Side-chain choices in a nanobody against a phosphopantetheine-binding protein

The target, a phosphopantetheine-binding protein from Bacillota: MKMQRETIRQKVQEIAGKLFINTEPLEGAPDNFVHTYRMTSIDVLEFLLAIESEYEFEFEDDCLNENTLTDLNLLLNLIEAALKKRIVL

The starting nanobody (VHH): QVQLVESGGGLVQPRGSLRLSCAASGFTIRDYIMSWYRQAPGKEREMVSTILVSRGVINYSDSVKGRFTISRDNAKNTVYLHMNSLKPEDTAVYYCNARNMRQNPWGQGTQVTVSS

Predicted complex (target, then binder):
């Protein structure tokens, strides 16, 4: 759903803004959180764990790295897939 | 009270090995990202290795990949840094760090000196 995906996008961006409130965002790659916030390996893990907490799921262990955060579409696809598993109609 | 205590530092010859320990008290390491950092004189503190303890997800800096190994022992509430093939440029104070959404404690550091 376009509205659900846009809501997820906004929430994920909100989480990043709160976690990295003291970091001035870089321009030029809006879909790449690692670039935007100059994330270290620890920042990447913290952000992914915050997303897990928000939506109550766990990423695959192979996804707990920077590659998950360099492409916003990939990240949103992973979150949407996890939410579809948990939705009961 | 939250505390991290590093130990195992010392003087070692080039290509030698050391094992550092970081014992945590006042919290359970399982809920944390545990890390080793180091700081050489006149340089900024730099990350060496991290472990997401609950899941065993590990990262290393490029300068130590293949030579250093991070591990944990949940029963002892301790993380380790196994350092092999040591070089003079590994000389630094090594710090343990624990981090989650609420806390970011540091240990006091342990000196590692690799003589030429």
């Amino acid at each position: 759903m376009k509205m659900q995906r846009e809501t997820i996008r906004q929430k994920v961006q909100e989480i990043a803004g709160k976690l990295f409130i003291n970091t001035e965002p870089l321009e030029g790659a809006p879909d790449n959180f690692v670039h935007t916030y100059r994330m270290t390996s620890i920042d990447v893990l913290e952000f992914l764990l915050a997303i897990e907490s928000e939506y109550e799921f766990e990423f695959e262990d192979d996804c707990l790295n920077e590659n998950t955060l360099t492409d916003l579409n990939l990240l949103l696809n992973l979150i949407e897939a996890a939410l579809k598993k948990r939705i009961v109609l | 009270q939250v505390q991290l205590v590093e130990s195992g530092g010392g003087l070692v010859q080039p290509r030698g090995s050391l094992r550092l320990s970081c014992a945590a008290s006042g919290f359970t390491i399982r809920d944390y990202i545990m890390s080793w950092y180091r700081q050489a004189p006149g340089k900024e503190r730099e990350m060496v290795s991290t472990i997401l303890v609950s899941r065993g997800v590990i990262n290393y800096s490029d300068s130590v990949k293949g030579r250093f190994t991070i591990s944990r022992d949940n029963a002892k509430n301790t993380v380790y840094l196994h350092m092999n093939s040591l070089k003079p440029e590994d000389t630094a104070v090594y710090y343990c760090n624990a981090r989650n959404m609420r806390q970011n404690p540091w240990g006091q550091g342990t000196q590692v000196t690799v003589s030429s």

The site combines helical target residues (L19, S41, I42, L45, E46, L49, E52, D61) with loop residues (E58, F59, E60, L64). The binder initially meets its hydrophobic parts with I33 in CDR1, Y37 in the framework, and T50, L52 and V57 in CDR2. Binder R55 in CDR2 and R99 in CDR3 pair with acidic side chains. Numbering is sequential along each chain, without an antibody scheme.

All structures and binding effects here are computed, and none has been measured. Each step makes substitutions in the current lead, which at the outset is the starting nanobody.

Step 1. Is I33→T + R99→T expected to increase affinity for the target?

Prediction: No; a decrease is expected. Binder I33 lies against target I42, L45 and L49, while R99 touches I42 and forms salt bridges with D43 and E46. Threonine offers less hydrophobic surface and no charge. The variant has no dependable bound structure, and either substitution could be responsible. Neither is kept.

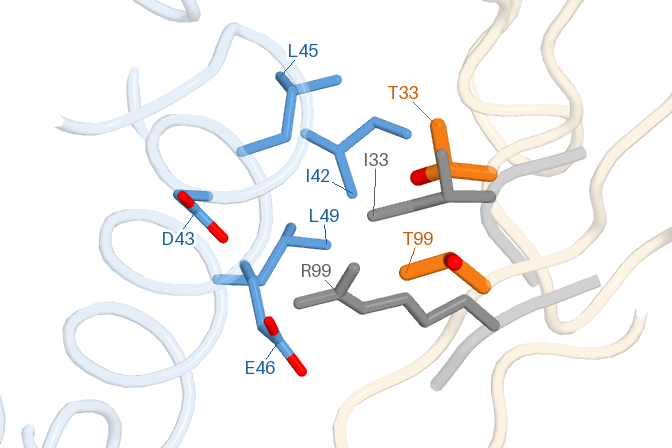
I33→T + R99→T near target I42, D43, L45, E46 and L49, with old side chains gray, new ones orange and target residues blue. These views use one predicted model apiece and draw its polar contacts as dashes; some don't hold up in repeat predictions, and the text doesn't count them.

Step 2. What happens to binding when the binder carries S35→Y?

Prediction: Binding probably deteriorates. Binder S35, in CDR1, only grazes target I42. The tyrosine variant cannot be placed reliably, suggesting that the ring is too large for the space. Serine stays.

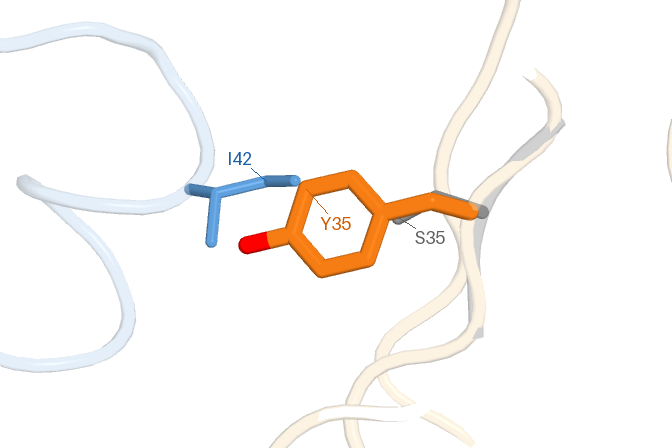
S35→Y beside target I42, with the variant laid onto the earlier pose.

Step 3. Is L52→H + N100→G a gain, a loss or neutral for binding?

Prediction: A loss. Binder L52 rests against target L49, and N100 in CDR3 just brushes E46. Histidine may be too polar a partner for leucine, or glycine may loosen the loop. With the binding position now uncertain, these remain guesses, and the pair is dropped.

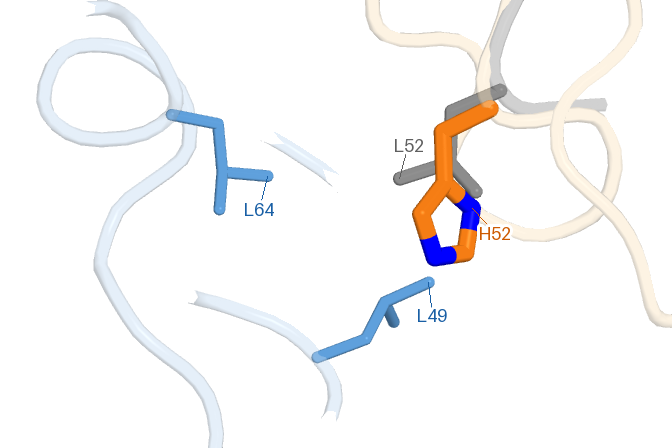
L52→H near target L49 and L64.

Step 4. How should L52→Y + R55→K rank against the current lead?

Prediction: Below it, so the lead is unchanged. Binder R55 forms salt bridges with target E52 and D61, lies along E58 and L64, and hydrogen-bonds to the backbone of F59. Lysine keeps the charge but lacks the broad guanidinium group that can serve several partners at once. Tyrosine also adds bulk beside target L49. No trustworthy complex emerges to show which matters more.

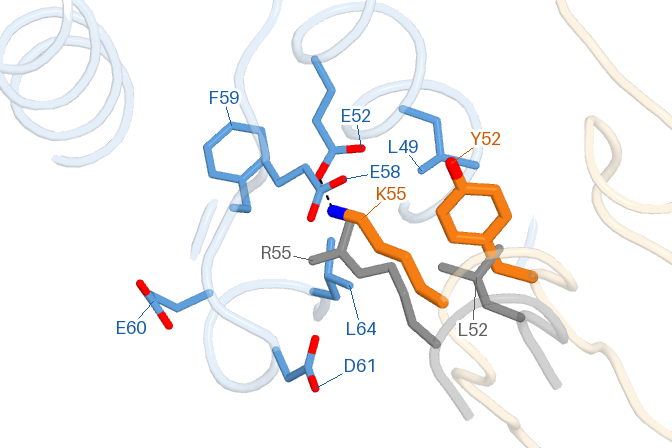
L52→Y + R55→K among target L49, E52, E58, F59, D61 and L64.

Step 5. Is R55→Y + R99→N expected to strengthen binding?

Prediction: No; it is expected to weaken. Two neutral side chains cannot make the salt bridges that the arginines form with target E52, D61, D43 and E46. The variant finds no convincing fit and is discarded, with the cost of each substitution unresolved.

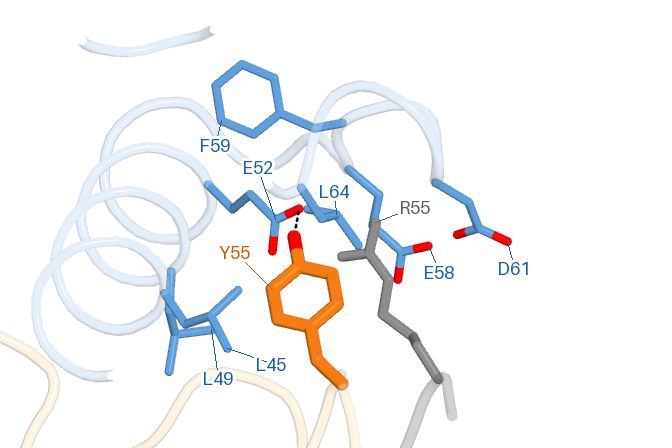
R55→Y near target E52, E58, F59, D61 and L64.

Step 6. What becomes of binding with I33→E + T50→I?

Prediction: Binding probably stays level, though the nanobody shifts. Binder position 33 gives up target I42, L45 and L49 and brings its new negative charge close to E52 and E58. Position 50 moves from target I42 to L49. Binder Y37 loses I42 and V57 loses D61 and L64, but M47 gains I42 and E46, and R55 gains a salt bridge with E58. These gains and losses may cancel. The current lead is retained.

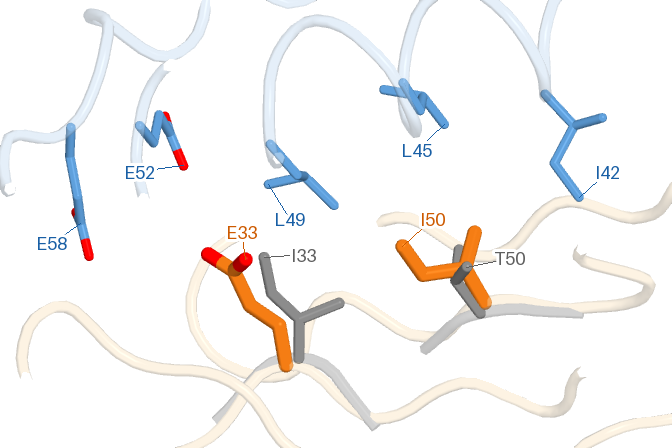
I33→E + T50→I near target I42, L45, L49, E52 and E58, with the old binder laid onto the new pose.

Step 7. Does R55→Q count as a gain, a loss or neutral?

Prediction: A loss, and this time the substitution stands alone. Glutamine can donate hydrogen bonds, but it is shorter than arginine and has no charge to offer target E52 and D61. Its binding mode is left unresolved, and R55 stays.

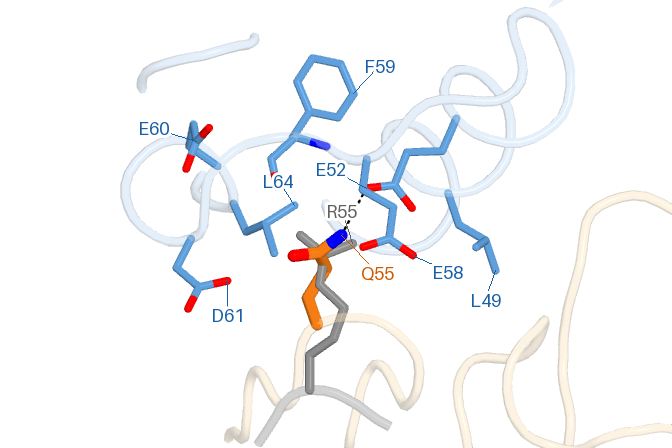
R55→Q near target E52, E58, F59, D61 and L64.

Step 8. Where should I33→V + N59→D rank relative to the current lead?

Prediction: Below it. Valine removes one carbon from the binder's contact with target I42, L45 and L49. Binder N59 in CDR2 only skims L45, and aspartate adds negative charge facing an acidic target. Either could explain the lack of a reliable complex, and both are set aside.

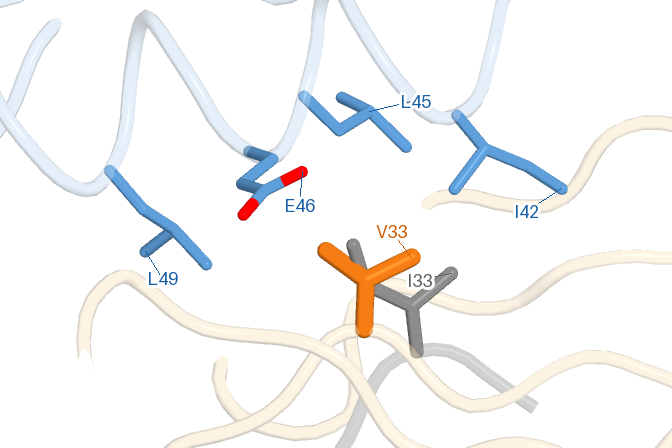
I33→V near target I42, L45, E46 and L49.

Step 9. Is R55→G expected to raise affinity?

Prediction: No; a decrease is expected. Glycine removes the entire side chain that links target E52, D61 and the F59 backbone, and it makes CDR2 more flexible. The variant settles into no clear position, so arginine remains.

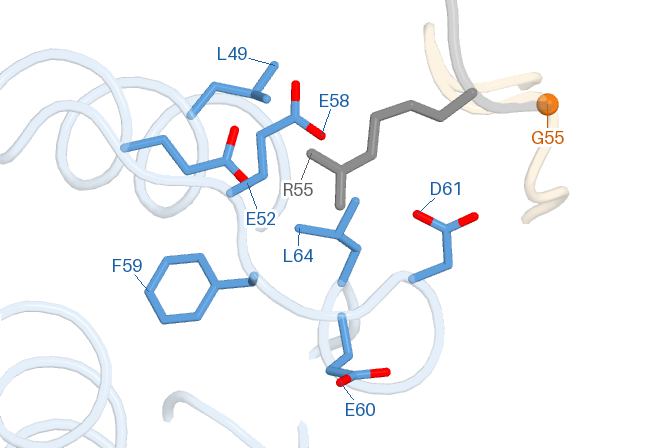
R55→G near target E52, F59 and D61, with the variant laid onto the earlier pose.

Step 10. How does binding respond to I33→Y?

Prediction: It probably deteriorates. Isoleucine fits against target I42, L45 and L49, whereas tyrosine yields no credible arrangement. A long, flat ring may suit this patch less well than a compact branched chain. The binder keeps I33.

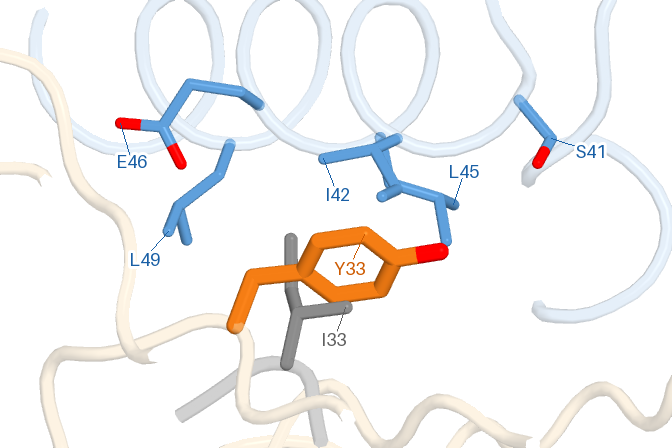
I33→Y near target S41, I42, L45, E46 and L49.

Step 11. Is R55→N + N59→Q best labelled gain, loss or neutral?

Prediction: Loss. Asparagine has neither the reach nor the charge that arginine brings to target E52 and D61, while glutamine lengthens a binder residue with only a marginal contact to L45. The docking is uncertain, but the single substitutions at 55 suggest that losing arginine is explanation enough. The pair is dropped.

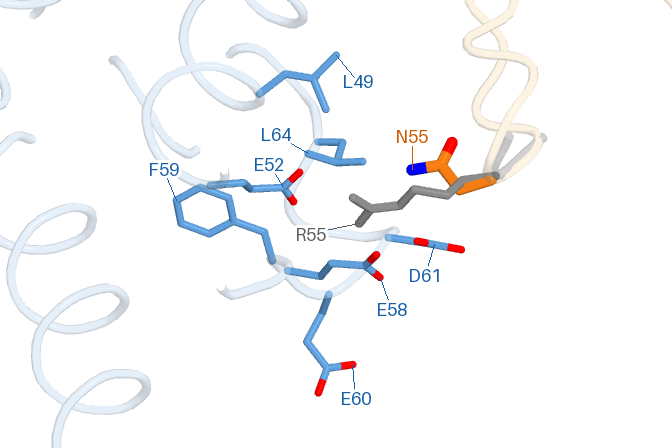
R55→N near target E52, F59 and D61, with the variant laid onto the earlier pose.

Step 12. How should R55→Y + N100→H compare with the current lead?

Prediction: It ranks lower and is not kept. Tyrosine cannot replace the salt bridges to target E52 and D61, and histidine enlarges a binder residue on the fringe of E46. No dependable structure results. Position 55 is the likelier cause, though the effect of histidine is not isolated.

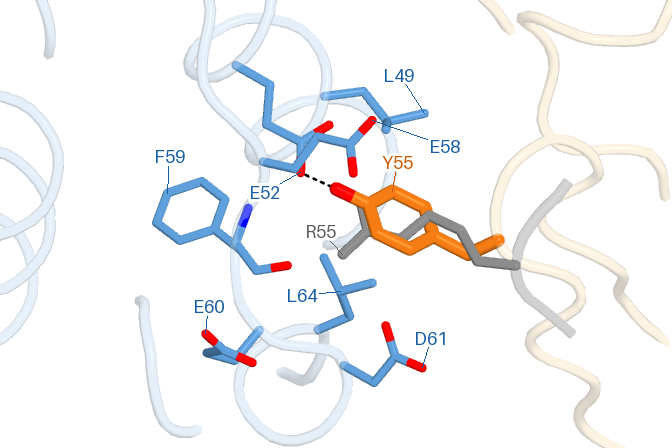
R55→Y near target L49, E52, E58, F59, D61 and L64.

Step 13. Is I33→T + N100→G expected to tighten binding?

Prediction: No; weaker binding is expected. Threonine puts a hydroxyl where isoleucine meets target I42, L45 and L49, and glycine removes the side chain that brushes E46. The binder's placement becomes doubtful. Neither substitution has been tried alone, so the cause stays open and the lead stands.

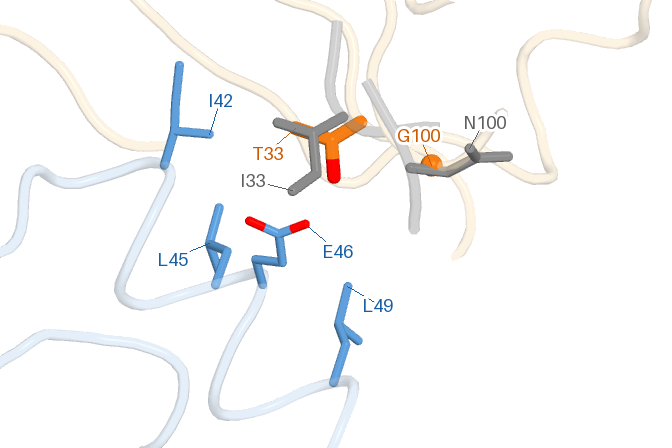
I33→T + N100→G near target I42, L45, E46 and L49.

Step 14. What happens to binding with T50→H + R99→Y?

Prediction: Binding probably improves. Binder T50 touches only target I42, whereas histidine lies against S41, I42 and L45 and hydrogen-bonds to S41. Its ring thus serves both polar and hydrophobic neighbours. At 99, tyrosine gives up I42 and both salt bridges but contacts target E46 and hydrogen-bonds to it. The wider reach of H50 is a plausible cause, although the credit cannot be divided. Both substitutions enter the current lead.

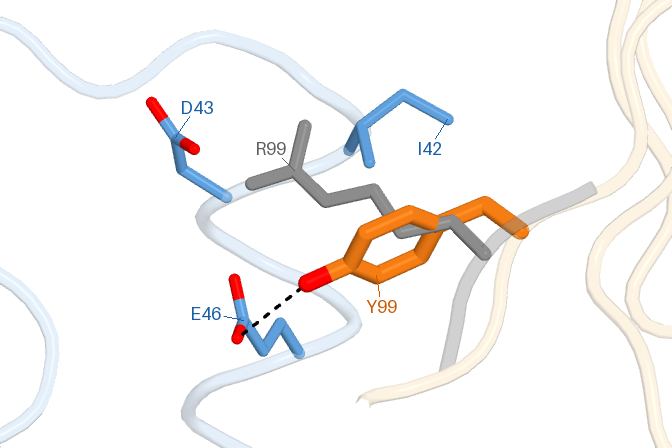
R99→Y near target I42, D43 and E46.

Step 15. Is Y99→D + M101→R a gain, a loss or neutral?

Prediction: A gain, and both are carried forward. Binder M101 in CDR3 has only faint contact with target L19 and A50, while arginine lies against E46 and A50. Aspartate at 99 loses the tyrosine's hydrogen bond and puts a like charge near E46, so its contacts do not explain the result. The new arginine may offset that repulsion, but neither substitution is tested separately.

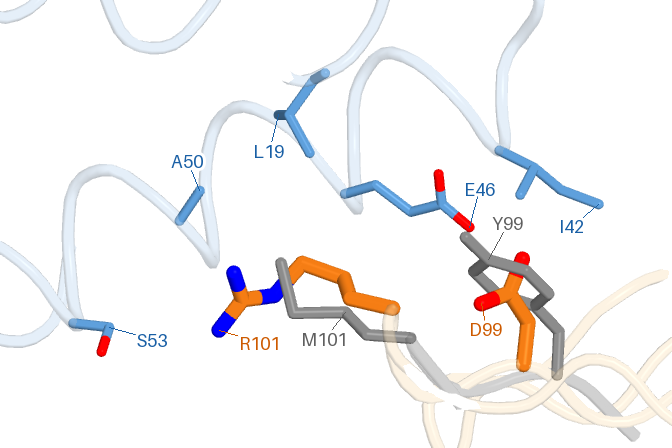
Y99→D + M101→R near target L19, I42, E46, A50 and S53.

Step 16. How should S35→V rank against the current lead?

Prediction: Far above it, and it becomes the lead. Where serine only grazes target I42, valine sits firmly against it, and binder D99 now reaches I42 too. A small hydrophobic side chain appears to fill a space that serine leaves open and that tyrosine, tried in the starting design, probably overfills.

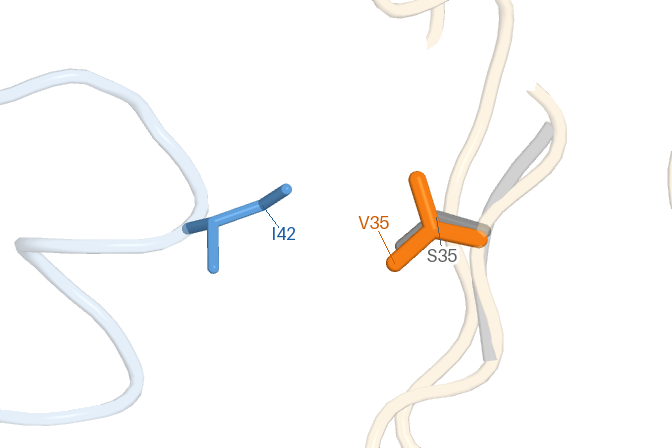
S35→V beside target I42.

The best design overall carries S35→V + T50→H + R99→D + M101→R. It is predicted to bind far better than the start, with a confidently modelled interface.

Its sequence: QVQLVESGGGLVQPRGSLRLSCAASGFTIRDYIMVWYRQAPGKEREMVSHILVSRGVINYSDSVKGRFTISRDNAKNTVYLHMNSLKPEDTAVYYCNADNRRQNPWGQGTQVTVSS

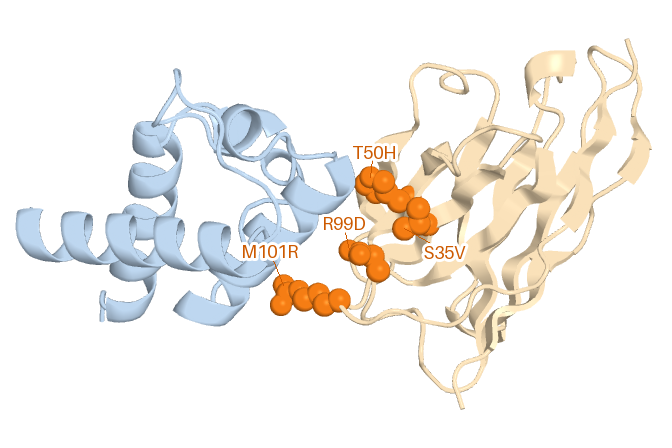
The whole final complex, with the target pale blue, the binder pale orange and the side chains that differ from the start as orange spheres.

The predictions favor close, compact coverage of the target's hydrophobic helical face. In the final model, binder V35, H50 and D99 gather around target I42, with H50 also hydrogen-bonding to S41. Binder I33 covers L45, L52 covers L49, and V57 meets D61 and L64. The evidence for a small hydrophobic residue at 35 is direct, while that for H50 and L52 comes from paired substitutions.

At the acidic patch around target E52 and D61, the predictions favor arginine at binder position 55, since every variant replacing it falls behind. Positive charge is not essential at 99, where aspartate is accepted alongside R101 despite the nearby target E46. R101 itself is not among the final model's main contacts, so its role is uncertain.

The changes to avoid, on these predictions, are replacing R55 and putting tyrosine at 33 or 35. Trimming I33 or exchanging L52 for a ring also looks unpromising, though each is seen only together with another substitution.